Interviewer: The target is a bacterial DUF1844 domain-containing protein: MAENFDQEKKNEVLFLQLIMTFETAAWQQMGKLKNPLTNKIEKDLEQARLSIDMLDMIKAKTEGSRTPNETKVLERILSQLKINFVEELEKERKQKAESEKKTEEKGEKKEQKSPNEKSKAQKSKDKKENN

The starting design is a 94-residue minibinder: SEEEDALEDFEDAVEEAIGQFKTKIGFLTMQHRKLVVILRASEEYSPAEQGEIVAIALKNFKAAVRAAFRNHLRKLANIVADYKEDLREARANN

Backbone model:
Amino acid sequence: MAENFDQEKKNEVLFLQLIMTFETAAWQQMGKLKNPLTNKIEKDLEQARLSIDMLDMIKAKTEGSRTPNETKVLERILSQLKINFVEELEKERKQKAESEKKTEEKGEKKEQKSPNEKSKAQKSKDKKENN
Amino acid sequence: SEEEDALEDFEDAVEEAIGQFKTKIGFLTMQHRKLVVILRASEEYSPAEQGEIVAIALKNFKAAVRAAFRNHLRKLANIVADYKEDLREARANN
């Protein structure tokens, strides 16, 4: 029926827009896109993981009911996001290790300066804050 | 002076609001273009049916742009209201 076809088209548009919403959130939270509300790059890897988890959940709960196009797009988005997320986690791990090494060198000279004494700078690389 | 500070804050807020609006429109446009590419790549639809599904996406895009514009105008109105209040306070302190 023509009306069923129209609803199926509408649903596909809405489904793709939904998954693109979480895709965009993940890219913003990985620091790859500006937040359009603040016009700033606001990295938060914990939130990026949640956005990716939401897409994984959508994939799991819609298994068997997606169109081929919906499946192809969703799988491509998830693959790209997960690869980039792992890369961003590794960058954060390396930056943290470098900061701790630098703090330990200062700590050897002055014990009053504990590890992670770049607390202001550490917050600027926070994966959990959007500023 | 407090009046000069208020004007500067107003100008900065307007510039930031314009930047946020431009970024939002650019984002919506990019998302719409990606969606159209995806919909036109669907092998399940004839070219005429692809045109119909793209029209649905366009309708949704236009609605999103109108909402972004309304939010922008509301933000500008709040910025103007804040500036007027700051001026009242600055003049009352003189």
């Amino acid at each position: 029926m023509a009306e069923n076809f129209d609803q199926e088209k509408k649903n596909e548009v809405l489904f793709l827009q939904l998954i693109m919403t979480f895709e965009t959130a993940a890219w913003q939270q990985m620091g790859k896109l500006k937040n359009p509300l603040t016009n700033k790059i606001e990295k938060d890897l914990e939130q990026a993981r949640l956005s990716i988890d939401m897409l994984d959940m959508i994939k799991a709960k819609t298994e068997g009911s997606r169109t081929p196009n919906e499946t192809k797009v969703l799988e491509r988005i998830l693959s790209q996001l997960k690869i980039n997320f792992v890369e961003e986690l590794e960058k954060e791990r390396k930056q943290k290790a470098e900061s701790e090494k630098k703090t330990e060198e200062k700590g050897e000279k002055k014990e009053q300066k504990s590890p992670n004494e770049k607390s202001k700078a550490q917050k600027s690389k926070d994966k959990k804050e959007n500023n | 002076s407090e009046e000069e500070d208020a004007l500067e804050d107003f100008e900065d807020a307007v510039e930031e609001a314009i930047g946020q609006f431009k970024t939002k429109i650019g984002f919506l446009t990019m998302q719409h273009r990606k969606l159209v590419v995806i919909l036109r790549a669907s092998e399940e639809y004839s070219p005429a049916e692809q045109g119909e599904i793209v029209a649905i996406a366009l309708k949704n895009f236009k609605a999103a742009v109108r909402a972004a514009f309304r939010n922008h105008l509301r933000k500008l109105a709040n910025i103007v209201a804040d500036y007027k209040e700051d001026l009242r306070e600055a003049r009352a302190n003189n």

Where do they meet?

Designer: The binder's first helix runs from a target loop around Pro36 across a helical surface bearing Thr24, Met20 and Leu16. Its connecting loop and second helix sit near target Lys9, Glu12 and Val13. All structures and binding outcomes here are computed predictions, not measurements. Each round mutates the best design so far, the template.

Interviewer: What is the verdict on E16D?

Designer: Predicted to be neutral, so the template stays. Neither acid makes steady target contact from this first-helix position. Elsewhere, binder Thr23 and Ile38 lose contacts without evident cost.

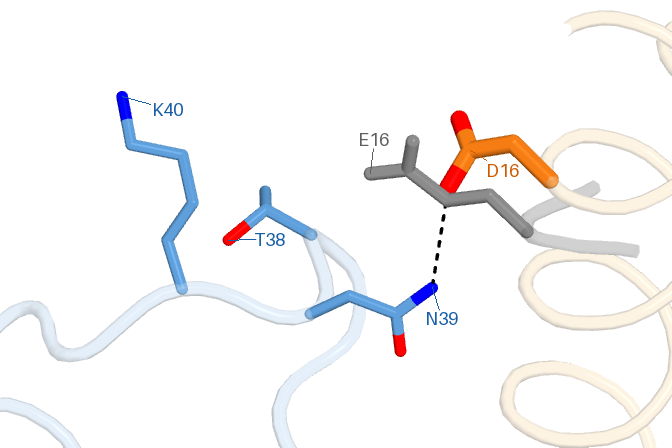
E16D near target Thr38, Asn39 and Lys40, with the old side chain gray, the new one orange and target residues blue. In every panel, a dashed line is a polar contact in that particular model; the text goes by what most predictions agree on, which may be fewer bonds.

Interviewer: Would you expect K34E, I56L and K75G together to weaken binding?

Designer: Yes, weaker binding is expected, and the template stands. First-helix Lys34 normally forms a salt bridge with target Glu23. On the second helix, Ile56 rests against target Lys9, Lys10 and Val13, while binder Lys75 has no stable partner. The variant cannot be placed reliably. Repulsion between Glu34 and the target's Glu23 is plausible, but no mutation is isolated.

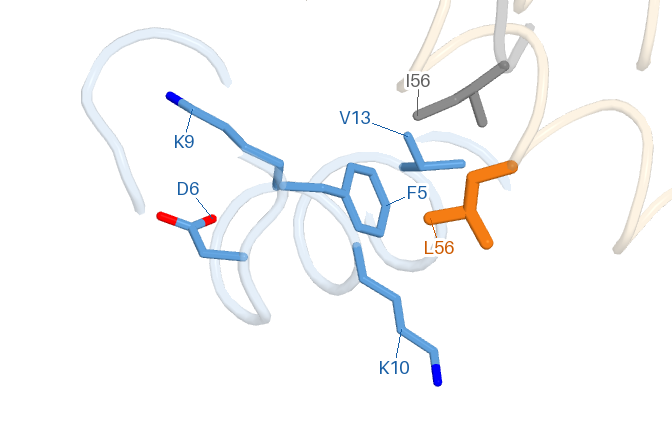
I56L beside target Lys9, Lys10 and Val13.

Interviewer: Does G19Q compromise recognition of the target?

Designer: No, predicted recognition is about the same, and the template keeps glycine. This first-helix residue only grazes target Asn39, and the longer glutamine finds no lasting contact.

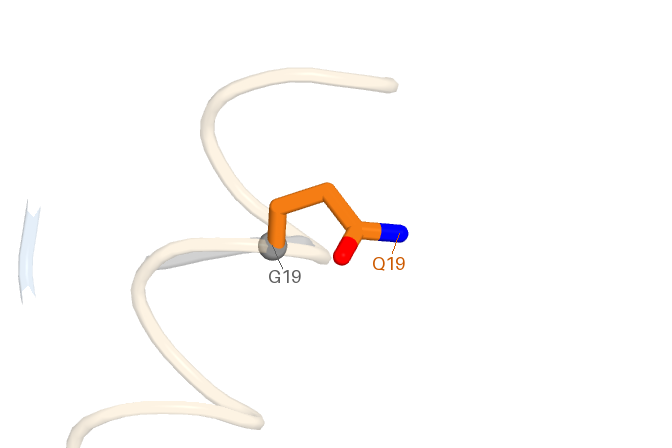
G19Q, with the old binder laid onto the new pose.

Interviewer: How does F27I alter the interaction?

Designer: The modelled interaction is enhanced, and this becomes the template. On the first helix, Phe27 lies against target Thr24, whereas isoleucine lightly brushes target Thr24, Gln28 and Lys34. Binder Thr23 gains packing with target Lys34, and binder Glu44 hydrogen-bonds to the backbone of target Asn69, although binder Ile38 and Leu39 lose some packing. Removing the bulky ring may let the helix settle better.

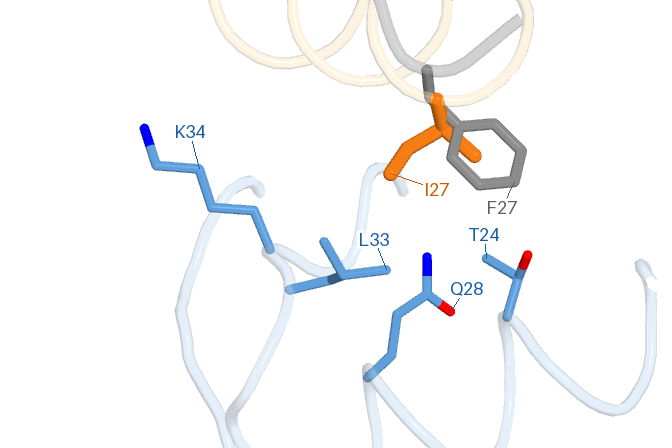
F27I among target Thr24, Gln28, Leu33 and Lys34.

Interviewer: Does L39V retain, exceed or fall short of the template's binding?

Designer: It is predicted to retain it, and is not adopted. First-helix Leu39 skims target Val13 and Leu16, while the shorter valine skims only the latter. Packing gained elsewhere may offset a lost hydrogen bond between binder Tyr45 and target Glu12.

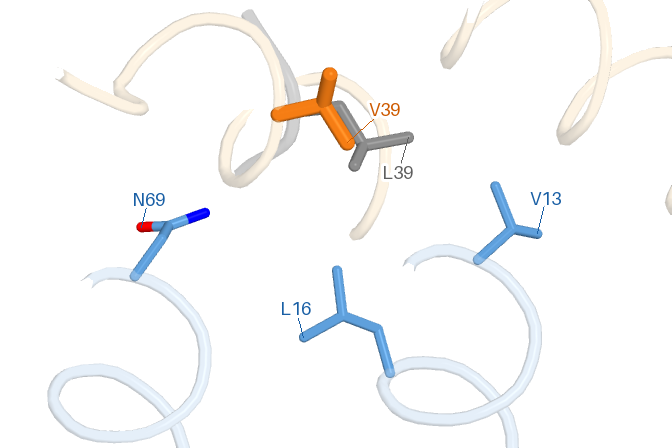
L39V near target Val13, Leu16 and Asn69.

Interviewer: Do Q31K, L39G and Y45T reduce the binder's hold?

Designer: Yes, the predicted hold is greatly reduced, so the template stays. On its first helix, Gln31 hydrogen-bonds to target Thr24 and Leu39 brushes target Val13 and Leu16. Its loop residue Tyr45 meets target Phe5 and Lys9 and hydrogen-bonds to Glu12. The variant has no trustworthy pose. Glycine may loosen the helix and threonine lacks tyrosine's reach, but the effects cannot be separated.

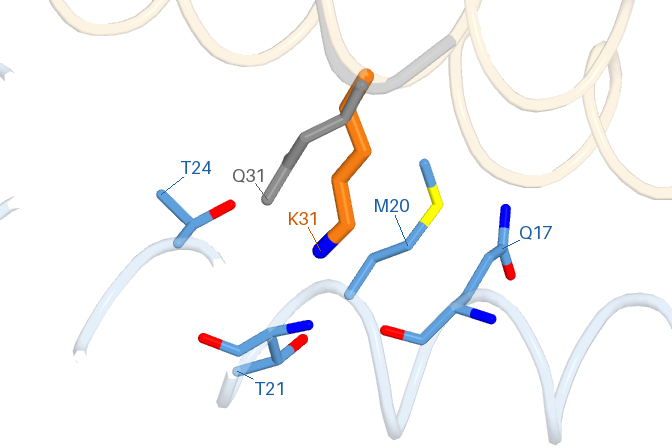
Q31K near target Met20 and Thr24, with the variant laid onto the earlier design's pose.

Interviewer: What is the verdict on I53M?

Designer: Beneficial in the prediction, and it joins the template. Second-helix Ile53 contacts only target Lys9, while methionine also reaches Glu12 and Val13. Its longer, flexible chain probably fills this patch better. Binder Leu39 also regains packing with target Val13, though binder Ile56 leaves target Lys9.

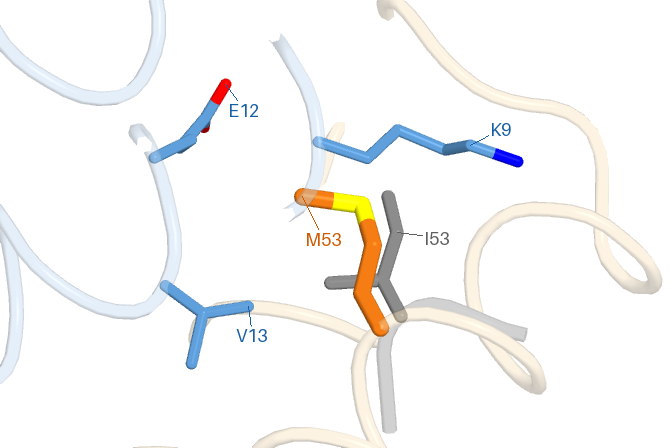
I53M beside target Lys9, Glu12 and Val13.

Interviewer: Would you expect Q31N to bind less well than the template?

Designer: No, comparable binding is expected, and Gln31 stays. From the first helix, either amide packs against target Met20 and hydrogen-bonds to Thr24, so the shorter one apparently suffices.

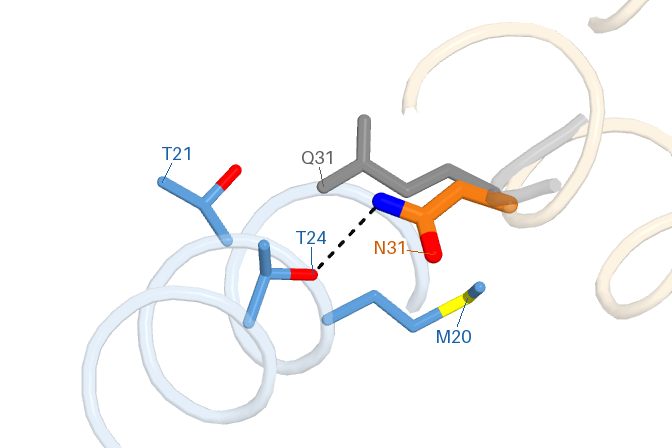
Q31N near target Met20, Thr21 and Thr24.

Interviewer: Do I38N, S42Q and E49D compromise recognition?

Designer: No, modelled recognition is essentially unaffected, and none is kept. First-helix position 38 trades packing against target Leu16 and Val73 for a hydrogen bond to target Asn69. In the binder's loop, Gln42 also bonds to that asparagine, which serine merely grazes. Second-helix Asp49 keeps contact with target Phe5 and adds a salt bridge to Lys9. Binder Glu44 and Tyr45 lose some packing, so gains and losses may cancel.

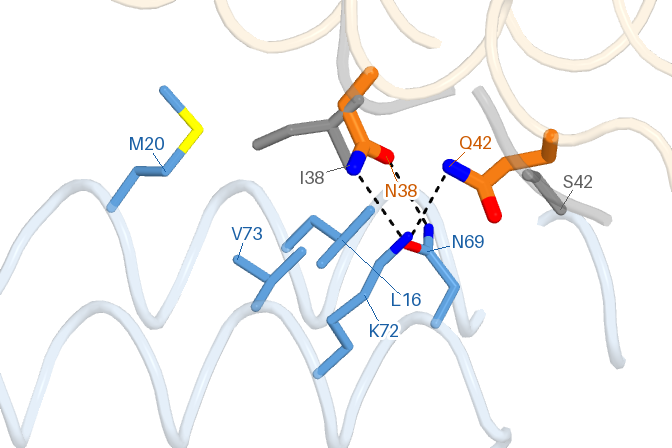
I38N and S42Q near target Leu16, Asn69 and Val73.

Interviewer: How does Q31Y alter the interaction?

Designer: The predicted interaction is diminished, so glutamine remains. Tyrosine lies against target Met20, Glu23 and Thr24 but lacks the hydrogen bond to Thr24 that both amides make. This first-helix site seems to prefer that bond to extra bulk.

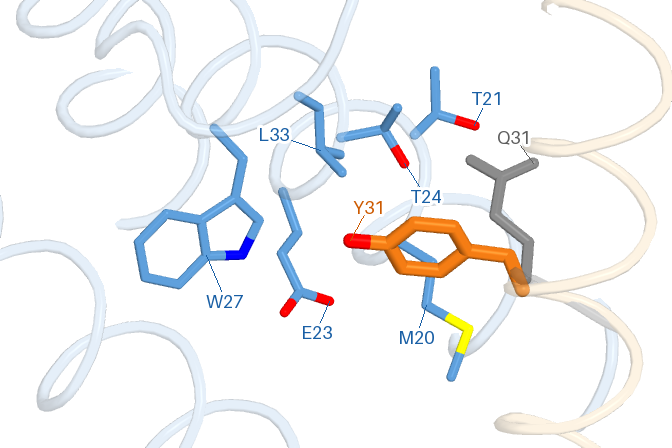
Q31Y among target Met20, Glu23, Thr24 and Trp27.

Interviewer: Does Q20K retain, exceed or fall short of the template's binding?

Designer: It retains it in the model, leaving the template unchanged. Both first-helix residues rest on target Leu37 and hydrogen-bond to its backbone, while neighbouring packing moves from target Asn39 to Thr38. Either hydrogen-bond donor appears to serve.

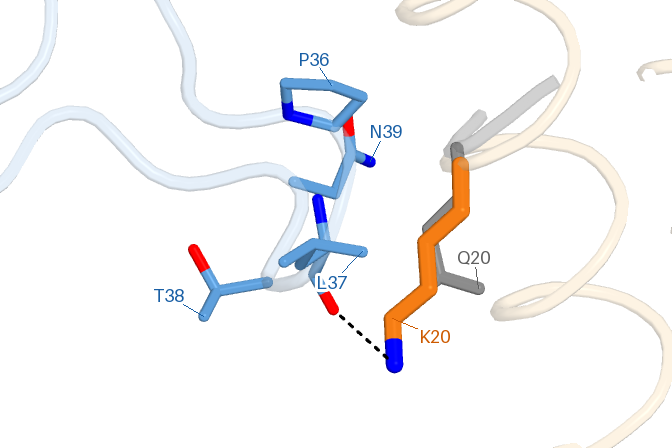
Q20K beside target Leu37, Thr38 and Asn39.

Interviewer: Do I38P, E49D and E52D reduce the hold?

Designer: Yes, the computed hold drops sharply, and all are set aside. Proline loses isoleucine's contacts with target Leu16 and Val73. On the second helix, Asp49 swaps target Phe5 for a salt bridge to target Lys9, and Asp52 preserves its own bridge to that lysine. Binder Leu39 and Tyr45 also lose packing. Proline disrupting the first helix is a reasonable suspect, though it is not tested alone.

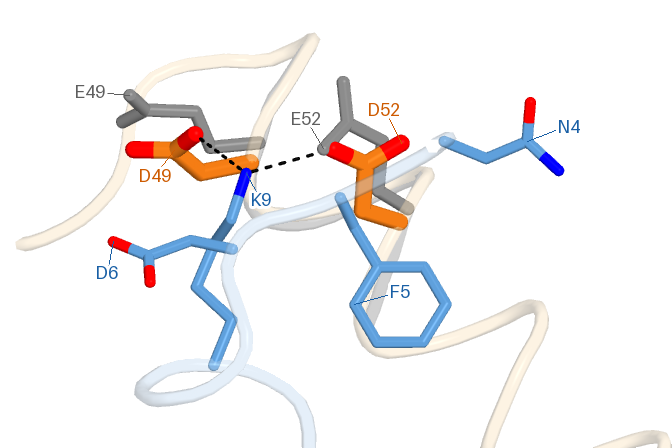
E52D and E49D near target Phe5, Asp6 and Lys9.

Interviewer: What is the verdict on T23M?

Designer: Predicted to be detrimental, so threonine stays. First-helix Thr23 nestles against target Lys34 and Pro36 and hydrogen-bonds to Asn39, whereas methionine meets only target Asn35. Binder Gln20 also loses its bond to target Leu37, and binder Lys24 leaves target Pro36. A long nonpolar chain seems to fit this loop poorly.

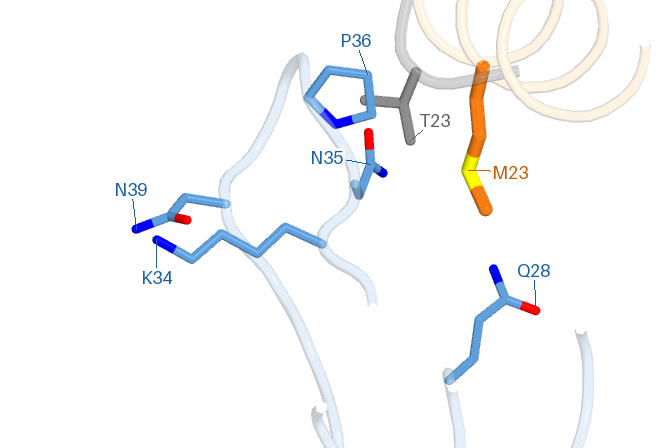
T23M near target Lys34, Asn35, Pro36 and Asn39.

Interviewer: Would you expect I27R, M30I and L39Q to weaken binding?

Designer: Yes, far weaker binding is expected, and the template stands. All three sit on the first helix. Arg27 replaces light contacts with packing against target Thr24 and Gln28, hydrogen-bonding to the latter. Binder position 30 still meets target Leu33, but Gln39 only skims target Val13, where leucine packs. The pose shifts, and binder Gln20 and Thr23 lose contacts with the target loop, which may outweigh arginine's gains.

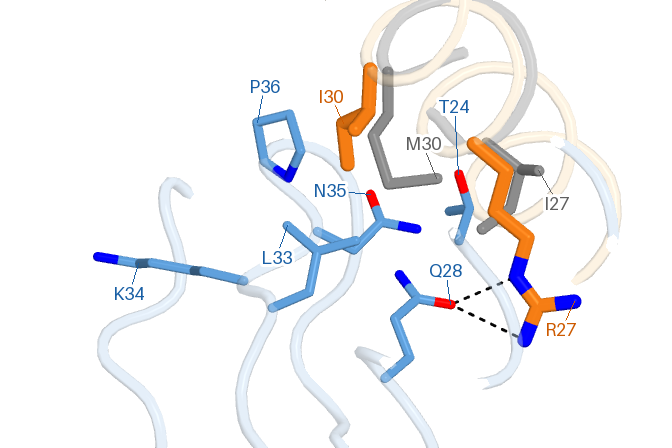
I27R and M30I near target Thr24, Gln28 and Leu33, with the old binder laid onto the new pose.

Interviewer: Do E16L, I38Q and S42D compromise recognition?

Designer: No, predicted recognition improves, and all three enter the template. On the first helix, Leu16 grazes target Thr38, as glutamate does, and also Asn39. Binder Gln38 gives up target Leu16, keeps Val73 and makes a backbone hydrogen bond with Asn69. In the binder's loop, Asp42 packs against that asparagine more fully than serine does, but lies near the like charge of target Glu12, with which binder Tyr45 loses contact. These mixed changes do not clearly explain the gain, and no single mutation earns the credit.

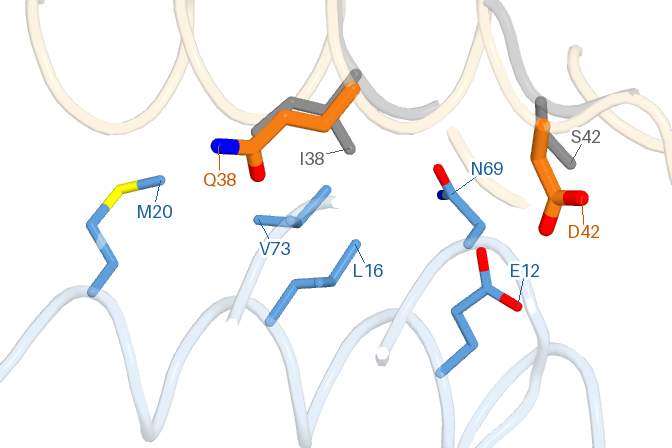
I38Q and S42D near target Glu12, Leu16, Asn69 and Val73.

Interviewer: How does D42H alter the interaction?

Designer: The modelled interaction is diminished, so Asp42 stays in the loop. Histidine keeps packing against target Asn69 and replaces the like-charge pairing with a hydrogen bond to target Glu12, which looks favorable. However, binder Gln38 loses its backbone bond with target Asn69, and that may matter more.

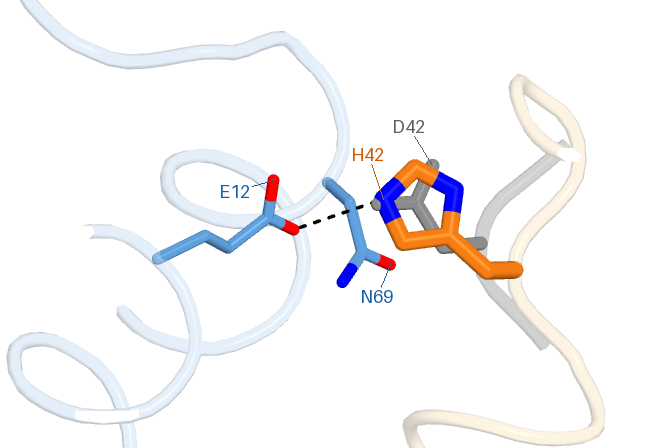
D42H beside target Glu12 and Asn69.

Interviewer: Which design ranks best overall?

Designer: The one carrying E16L, F27I, I38Q, S42D and I53M. It ranks far above the start in predicted binding, with a confidently modelled interface: SEEEDALEDFEDAVELAIGQFKTKIGILTMQHRKLVVQLRADEEYSPAEQGEMVAIALKNFKAAVRAAFRNHLRKLANIVADYKEDLREARANN

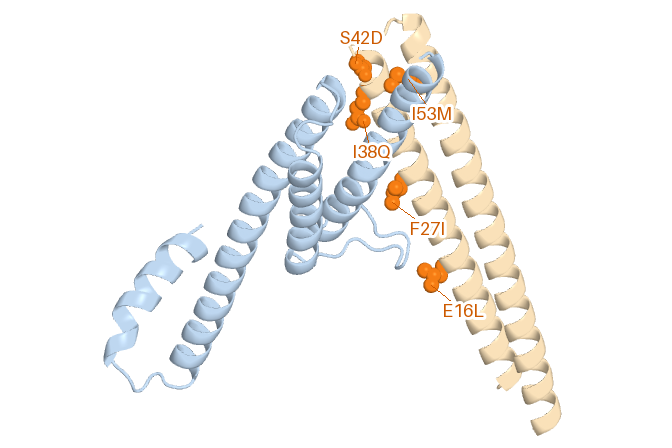
The final complex, with the target pale blue, the binder pale orange and side chains that differ from the start as orange spheres.

Interviewer: What does this target want from a binder?

Designer: At the target loop around Pro36, the predictions favor a binder with small, polar Thr23, glutamine or lysine at 20, and isoleucine over phenylalanine at 27. In the middle, they favor an amide at binder position 31 for target Thr24, and the best design keeps Lys34 paired with target Glu23. Over target Lys9, Glu12 and Val13, they favor the binder's flexible Met53, with Tyr45, Ile56 and a nonpolar residue at 39 nearby. Near target Asn69, binder Gln38 and Asp42 are favored as a set with Leu16.

The predictions disfavor methionine at binder position 23, tyrosine at 31 and histidine at 42. Glutamate at 34, proline at 38, arginine at 27 and glycine or glutamine at 39 also warrant caution, though that evidence comes only from combined mutations.